Antibody mutations against an XRE family transcriptional regulator

The target is an XRE family transcriptional regulator from Arcanobacterium haemolyticum: MESISEKELIQRATMQAHEDRALIAQLRSIRTSKEQSEGLTQKVVAERMGTDQSNVSRLENGQSNITMRTLREYLLSIGAGIRYTVVDYGRKIELPAQDASRKAYRAHDNSSYFKVR

The starting antibody Fv, numbered sequentially along each chain: VH: EVQLQESGPSLVKPSQTLSLTCSVTGDHHHYYRVSWIRKFPGNKLEYMGYISLAGDTYYHPSLKSRISITRDTSKNQYYLQLNSVTTEDTATYYCARGQMKYWGQGTSVTVSS VL: DIVLTQSPATLSVTPGDSVSLSCRASQSVSNKLHWYQQKSHESPRLLIKYASTLLSGIPSRFSGSGSGTDFTLSINSVETEDFGMYFCQQSSTDSRTFGGGTKLEIK

Here is the predicted structure of the unmutated complex.
């Protein structure tokens, strides 16, 4: 009962991979939005970080497995920051209490009645 | 144009602490990795370590117990401290920025009684 | 630590000769190998980064090649301003080891 299905594990991993790509896209968008106004090219970022421009390109295309240290350096080089929010799948979210005489509760992970606000 | 310049004592006695400053001019608005490198008599180069643009440091393992690299971003200055020096620390010391395209002119340090 | 072995230690040539300098790494550094020139009383000058990328302002007679453990700096038609020390450096690890250098001198 406390184990999760292989299908559910795959779904969580797929969601996380999507979030990683979305983060990379946001990072790239911030840098490119500053290319014209600030000259913030991949070459400039690479110089600040002391790395090759191809490494910056791979980071921005999702083609590298970066460390947290590297991410912090990249963020600072483009003038950006990240706030993290962690999801605990072991924590169940209960709906606000309602008068129990009027309603039955549902415990489905695909029900809109159980959405986290 | 970007310029780096090392400064500090040219003579240090054994067992003392060597303290050097790297002053960067010509670019006050951006942070870069800054590295420290030394050249021994006999034309041998040693990479000593760096401070990243985020303030994290790396030190060569052979120096890790004796070295400190710090910075003052308001002065655009970077500092090298090497404790408990011996005559084997006699070298020309350099700072370099970023991808190590920009180097200081170097400062010669002799460790001698 | 990755050891970089440069050969030859000294290379005596006449201006106009073409030369190759060798750098061998004790283990693979991929393409993370860089070449510096240092003339007397000057700071090192980065010539080539990441095995083969020539820095802006460096004469085209310089070129680099190799990957993994074996790397070469080539100079086509050496000029008098090219004499001095040449160092390779790896950045595959944070120790960022330098080679022992090759002295290019006039014959």

None of these antibodies has been made or tested; all structures and binding effects are predictions.

1. What happens when heavy-chain Y31->G, L53->Y and Y102->R are combined? L53 packs against target R48, M49, E73, L76 and S77, while Y31 grazes target R48 and Y102 grazes target E47. The design ranks far worse than the reference, initially the starting antibody, and cannot be placed reliably. Tyrosine may crowd position 53, though any of the three could be responsible.

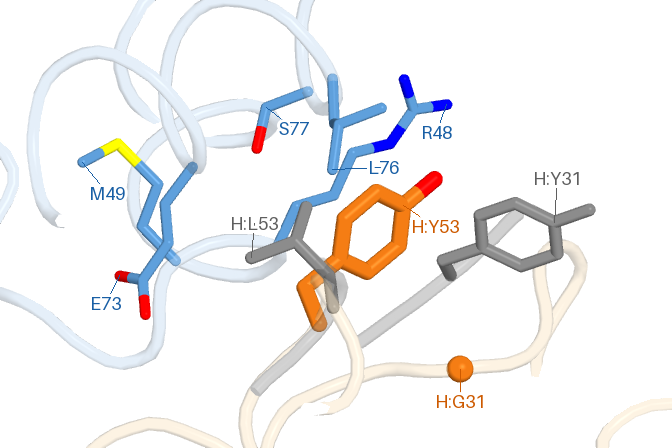
Heavy-chain L53->Y and Y31->G near target R48, M49, E73, L76 and S77, with old side chains gray, new ones orange and target residues blue. Dashes in these pictures mark polar contacts in a single prediction; a bond that most other predictions lack is treated as absent in the text.

2. Can heavy-chain Y32->K replace a ring lying against target E47 and R48? The modelled interaction gets much weaker, and no dependable pose emerges. Lysine could pair with the glutamate, but it probably gives up a flat packing surface and brings positive charge near the arginine.

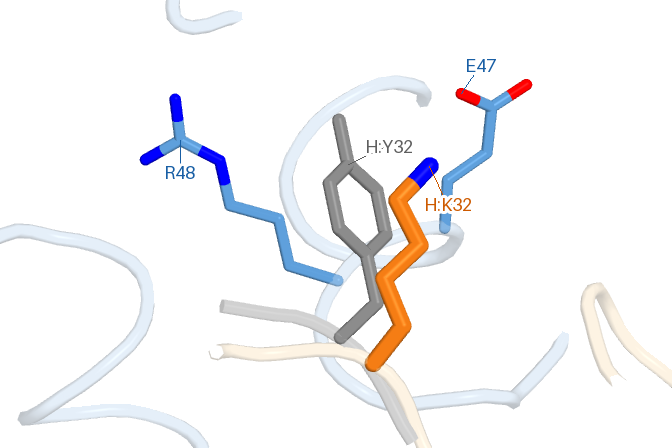
Heavy-chain Y32->K beside target E47 and R48.

3. How does heavy-chain L53->F fare in the patch that leucine covers, formed by target R48, M49, E73, L76 and S77? The calculation strongly disfavors it and leaves the binding position uncertain. Both side chains are hydrophobic, so the ring's size or shape is the likely problem.

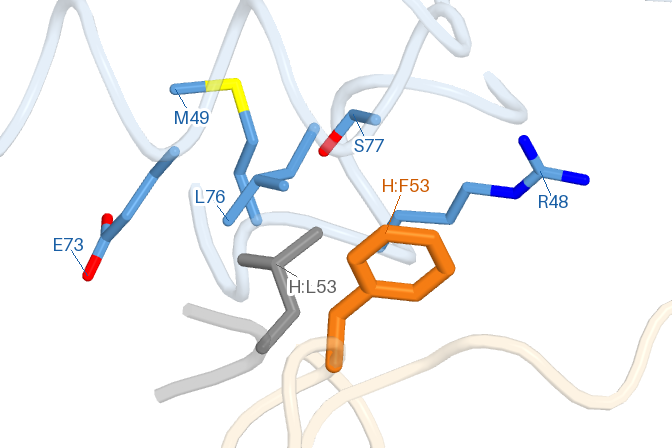
Heavy-chain L53->F with target R48, M49, E73, L76 and S77.

4. What follows from heavy-chain D56->Q with light-chain K49->Y and Y50->N? D56 packs on target R69 and forms a salt bridge with target R72; light-chain Y50 lies against target D52 and hydrogen-bonds to its backbone; K49 has no lasting contact. The design comes out behind in the prediction. Q56 keeps only R69, N50 hydrogen-bonds to D52, and Y49 stays unengaged. Losing the R72 contact may outweigh new polar links elsewhere, to target R69, E73 and D52.

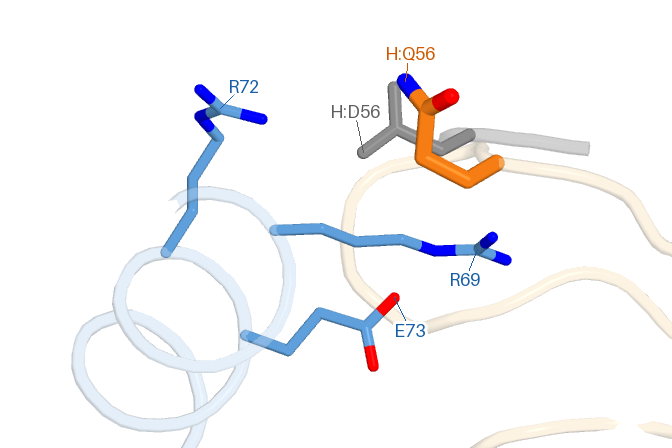
Heavy-chain D56->Q near target R69, R72 and E73.

5. What do heavy-chain Y31->F, A54->G and G98->Y do together? The original residues only brush the target: Y31 at R48, A54 at E73 and L76, and G98 at E47 and G50. This design ranks far worse and has no trustworthy pose. A ring may not fit where glycine sat, but the combination hides the cause.

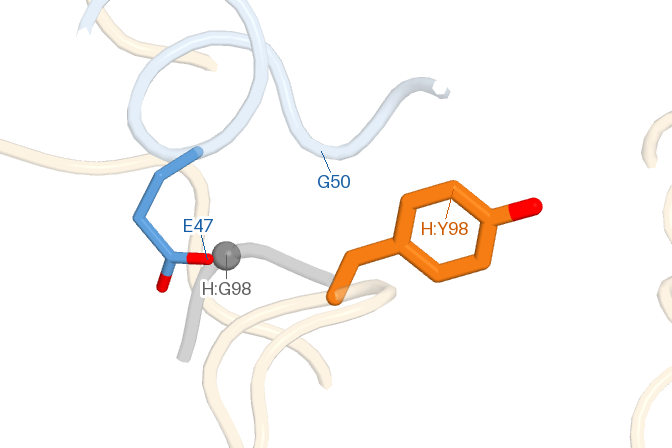
Heavy-chain G98->Y, laid onto the reference's pose, near target E47 and G50.

6. What is the effect of heavy-chain Y32->W, R97->G and G98->S? Y32 rests on target E47 and R48, R97 skims E47, and G98 skims E47 and G50. The design falls far behind in the prediction, with its placement unresolved. Moving a glycine within CDR-H3 could reshape that loop, although the larger ring may contribute too.

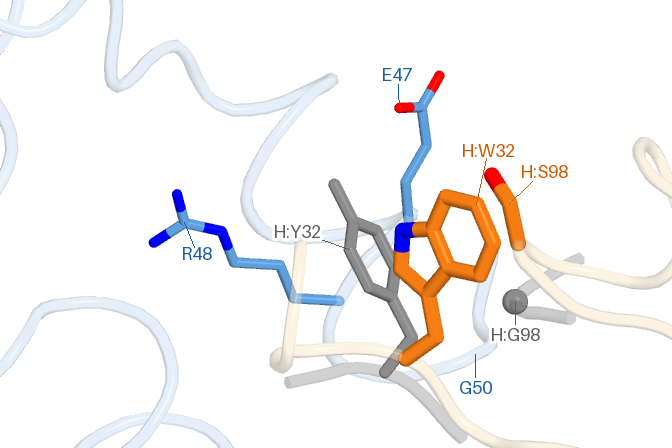
Heavy-chain Y32->W and G98->S with target E47, R48 and G50.

7. Does heavy-chain Y102->F matter, at a residue that just reaches target E47? The ranking is essentially unchanged, and the reference stays. Phenylalanine makes the same glancing contact, suggesting that the hydroxyl adds little.

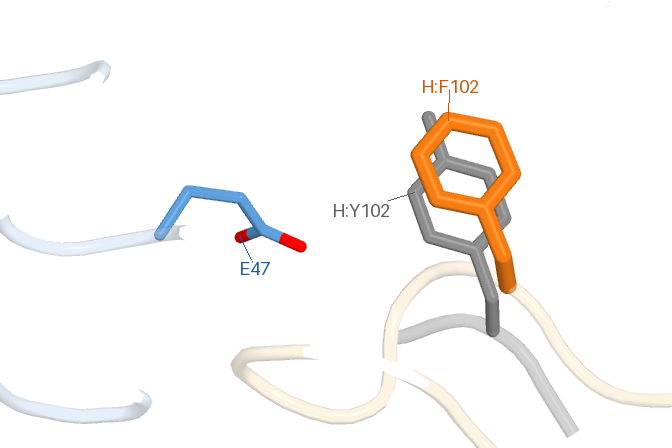
Heavy-chain Y102->F beside target E47.

8. What comes of heavy-chain R33->N? R33 makes a backbone-to-backbone hydrogen bond with target R48, bonds to the backbone of target M49 and packs on target G50. The modelled interaction gets weaker, and the pose becomes uncertain. A short polar side chain probably covers this stretch less well than arginine's long stem.

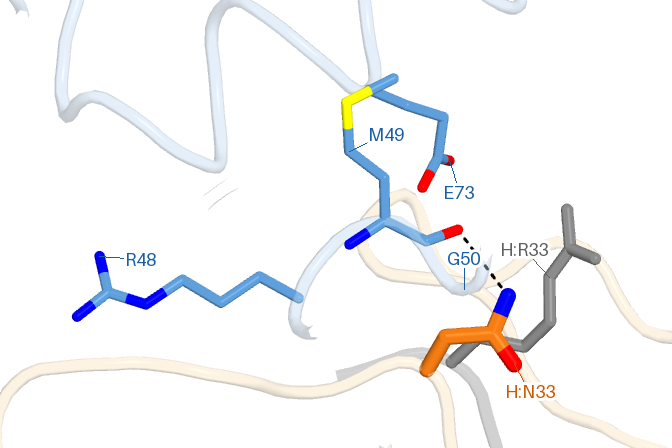
Heavy-chain R33->N with target R48, M49, G50 and E73.

9. How do heavy-chain L53->Y and G98->S perform with light-chain Y50->Q? L53 occupies the patch around target M49 and L76, G98 lightly meets target E47 and G50, and Y50 contacts target D52. The design is strongly disfavored by the calculation, which settles on no clear pose. This fits the trouble with a ring at 53 in design 3, without clearing the other mutations.

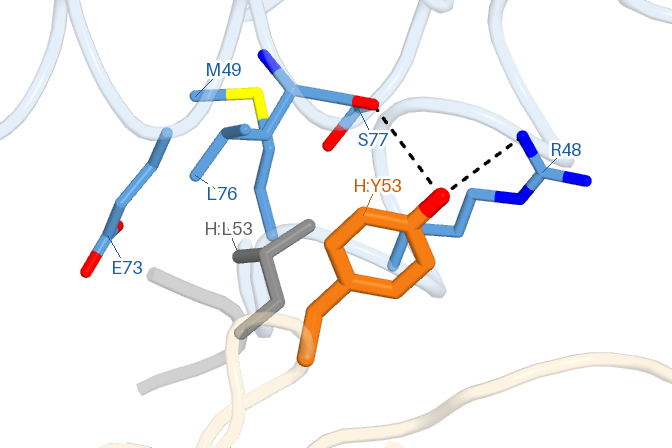
Heavy-chain L53->Y among target R48, M49, E73, L76 and S77.

10. What does heavy-chain A54->F do where alanine sits at the edge of target E73 and L76? It ranks far worse, and the complex cannot be modelled with confidence. Alanine's light contact apparently does not mean there is room for a ring.

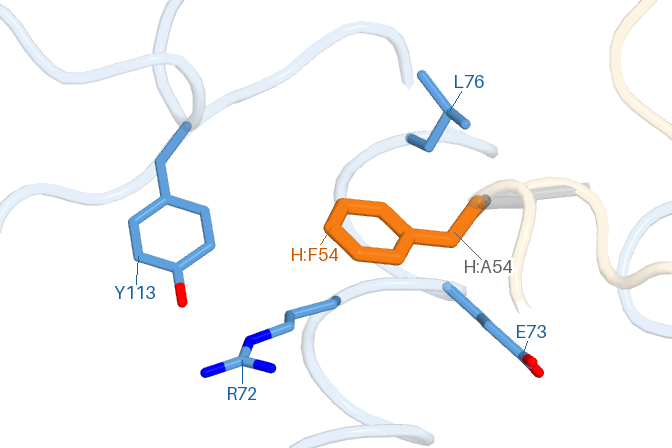
Heavy-chain A54->F near target R72, E73, L76 and Y113.

11. What happens with heavy-chain D56->Y, given that aspartate packs on target R69 and pairs with the charge of target R72? The modelled interaction gets stronger, and this becomes the reference. Y56 still packs on R69 and now hydrogen-bonds to R72. Nearby, heavy-chain Y50 gains a hydrogen bond to R69, while S52 and the L53 backbone trade packing on target E73 for hydrogen bonds. Tyrosine plausibly suits these arginines by offering both a broad face and a polar tip.

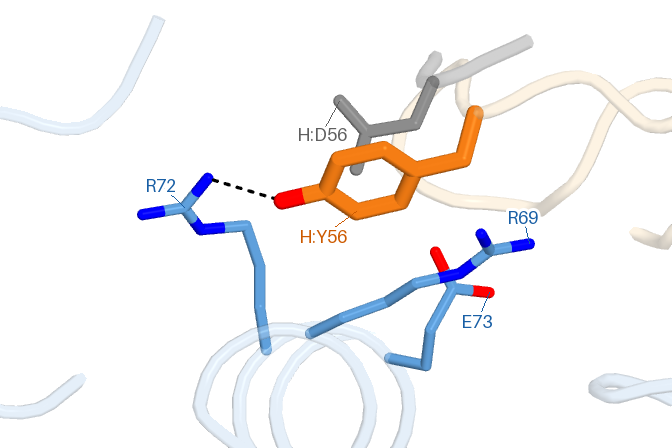
Heavy-chain D56->Y with target R69, R72 and E73.

12. Where do heavy-chain L53->V, Q99->N and M100->L lead? L53 now packs on target R48, L76 and S77 and bonds through its backbone to E73. Q99 lies against target E47 and G50 and bonds to the T51 backbone; M100 has no persistent contact. The design comes out ahead in the prediction, and all three mutations carry forward. V53 loses only S77, L100 stays unengaged, and N99 holds G50 and T51 while hydrogen-bonding to E47 through both backbone and side chain. Those bonds may help, but no mutation is tested alone, and light-chain contacts shift too.

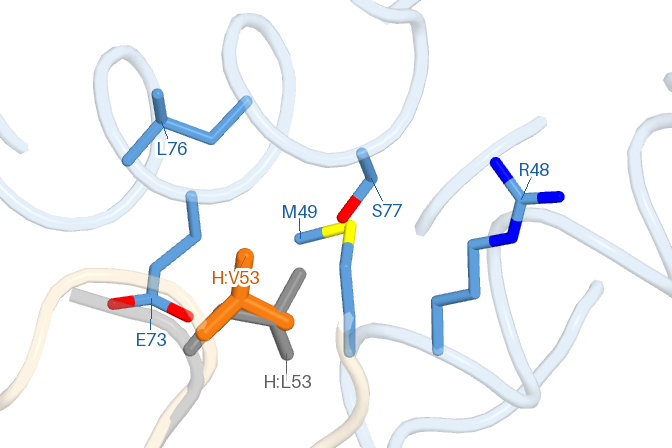
Heavy-chain L53->V with target R48, M49, E73, L76 and S77.

13. How does heavy-chain R33->I compare? In the reference, R33 bonds to the backbones of target R48, M49 and G50, packs on the last two, and lies near the positive target R69. The design ranks better and takes over as the reference. I33 keeps the packing and the backbone bond to R48, losing the other hydrogen bonds and the like-charge encounter. Since asparagine also removed the charge yet ranked worse, nonpolar packing probably matters as well.

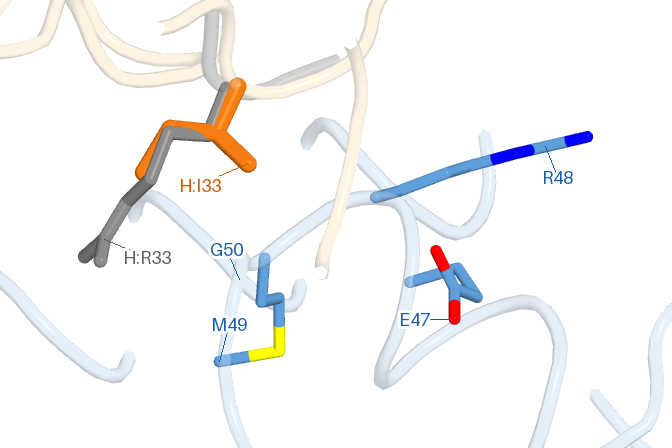
Heavy-chain R33->I with target E47, R48, M49 and G50.

14. What results from heavy-chain S52->Y, Y56->F and G98->H? S52 hydrogen-bonds to target E73, Y56 engages target R69 and R72, and G98 grazes target E47. The calculation strongly disfavors the design and finds no reliable arrangement. Phenylalanine lacks the hydroxyl for bonding to R72, and the other mutations add bulk; either change could hurt.

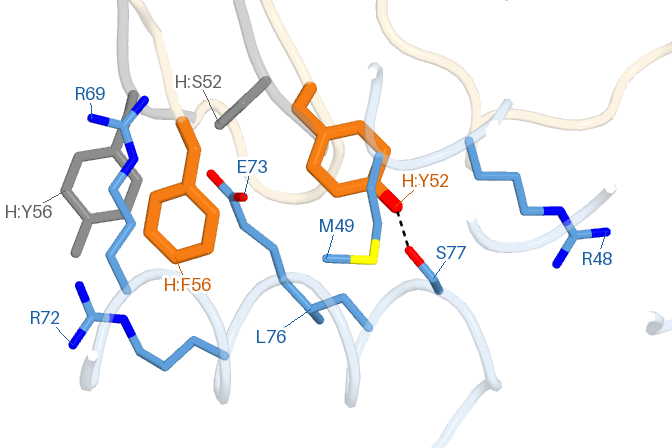
Heavy-chain S52->Y and Y56->F near target R48, M49, R69, R72, E73 and L76.

15. What about heavy-chain S52->E and Y56->Q with light-chain K32->H? S52 bonds to target E73, Y56 contacts target R69 and R72, and K32 forms a salt bridge with target D52. The modelled interaction gets much weaker, with the pose in doubt. Possible causes include repulsion from E73, the missing ring, and a mostly neutral histidine facing D52.

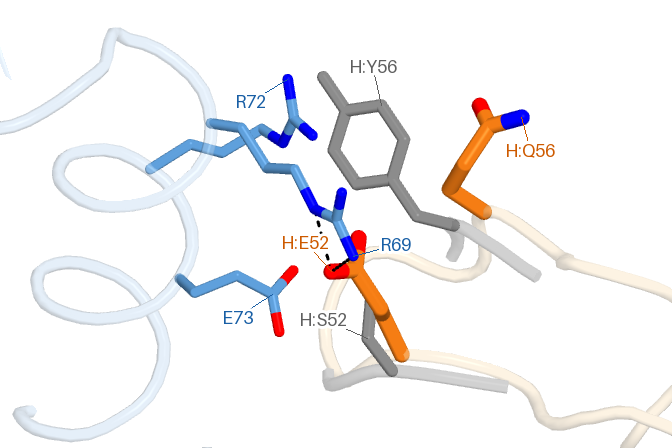
Heavy-chain S52->E and Y56->Q near target R69, R72 and E73.

16. How do heavy-chain H30->N, Y32->W and N99->T fare? H30 packs on and bonds to target R48, Y32 covers target E47 and R48, and N99 contacts target E47, G50 and T51. The design ranks far worse. W32 preserves the packing, but N30 disengages and T99 retains only G50. Light-chain K32 and R96 also lose their links to target D52 and G50. These losses likely outweigh new hydrogen bonds from heavy-chain H29 and light-chain Y50.

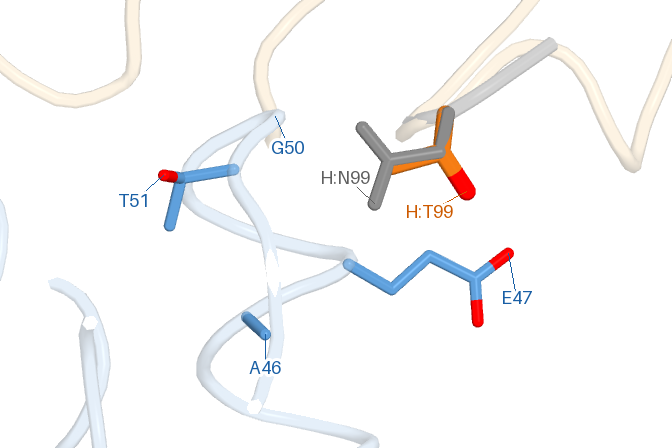
Heavy-chain N99->T with target A46, E47, G50 and T51.

17. What do heavy-chain Y31->S and K101->S do alongside light-chain Y50->G? Y31 brushes target R48, K101 has no stable contact, and Y50 packs on target D52. The design is favored by the calculation and becomes the reference. S31 still brushes R48, G50 of the light chain leaves the interface, and S101 hydrogen-bonds to target E47. That bond may supply the gain, though the mutations' separate effects are unknown.

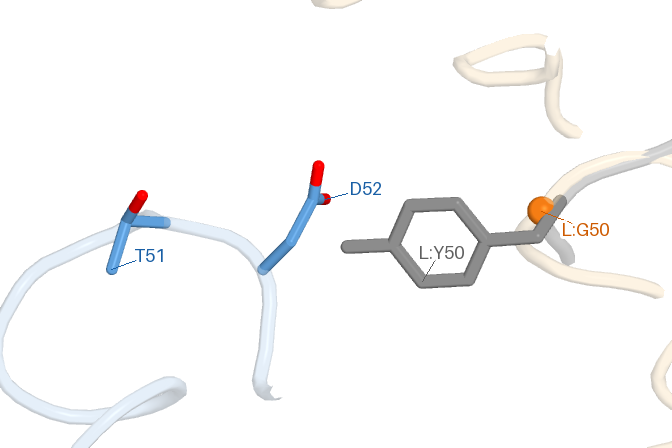
Light-chain Y50->G near target T51 and D52.

18. What follows from heavy-chain I33->D and A54->N with light-chain R96->K? I33 bonds to the target R48 backbone and packs on M49 and G50; A54 now packs on target E73 and bonds to it through its own backbone; R96 bonds to the target G50 backbone. The design lands far behind in the prediction, lacking a credible pose. Charge at a nonpolar contact, crowding at 54 or lysine's shorter reach could each contribute.

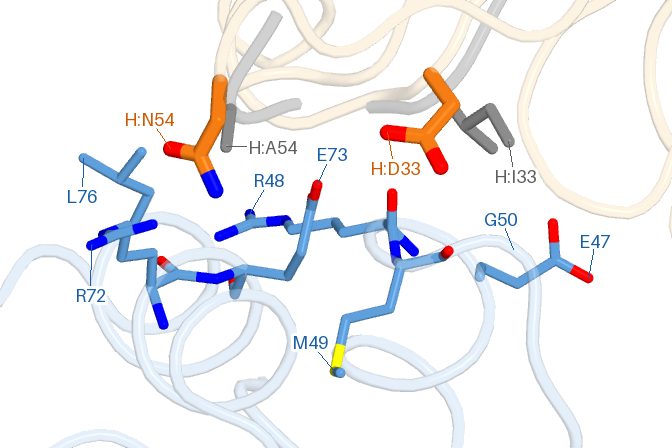
Heavy-chain A54->N and I33->D, laid onto the reference's pose, near target R48, M49, G50, E73 and L76.

Design 17 is the best overall, ranking far better than the start with a confidently predicted interface. It carries heavy-chain Y31->S, R33->I, L53->V, D56->Y, Q99->N, M100->L and K101->S, plus light-chain Y50->G.

Its sequence is: VH: EVQLQESGPSLVKPSQTLSLTCSVTGDHHHSYIVSWIRKFPGNKLEYMGYISVAGYTYYHPSLKSRISITRDTSKNQYYLQLNSVTTEDTATYYCARGNLSYWGQGTSVTVSS VL: DIVLTQSPATLSVTPGDSVSLSCRASQSVSNKLHWYQQKSHESPRLLIKGASTLLSGIPSRFSGSGSGTDFTLSINSVETEDFGMYFCQQSSTDSRTFGGGTKLEIK

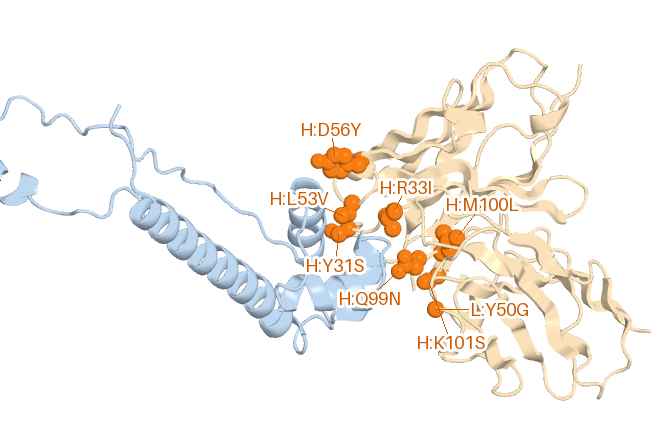
The final complex, with the target pale blue, the antibody pale orange and side chains that differ from the start as orange spheres.

Along target E47 to D52, the predictions favor tyrosine at heavy-chain 32 and nonpolar isoleucine at 33. The best design adds compact hydrogen-bonding residues at heavy-chain 99 and 101 for target E47, and keeps light-chain K32 and R96 for target D52 and the G50 backbone.

Along the target helix bearing R69, R72, E73 and L76, the predictions favor tyrosine at heavy-chain 56, accompanied by Y50. Small residues at heavy-chain 52 to 54 serve the rest: serine bonds to E73, valine covers L76, and alanine fits against E73.

The clearest things to avoid, each disfavored as a single mutation, are phenylalanine at heavy-chain 53 or 54, lysine at 32 and asparagine at 33. Every design replacing heavy-chain S52 or G98 also ranks far worse, though always with other mutations present.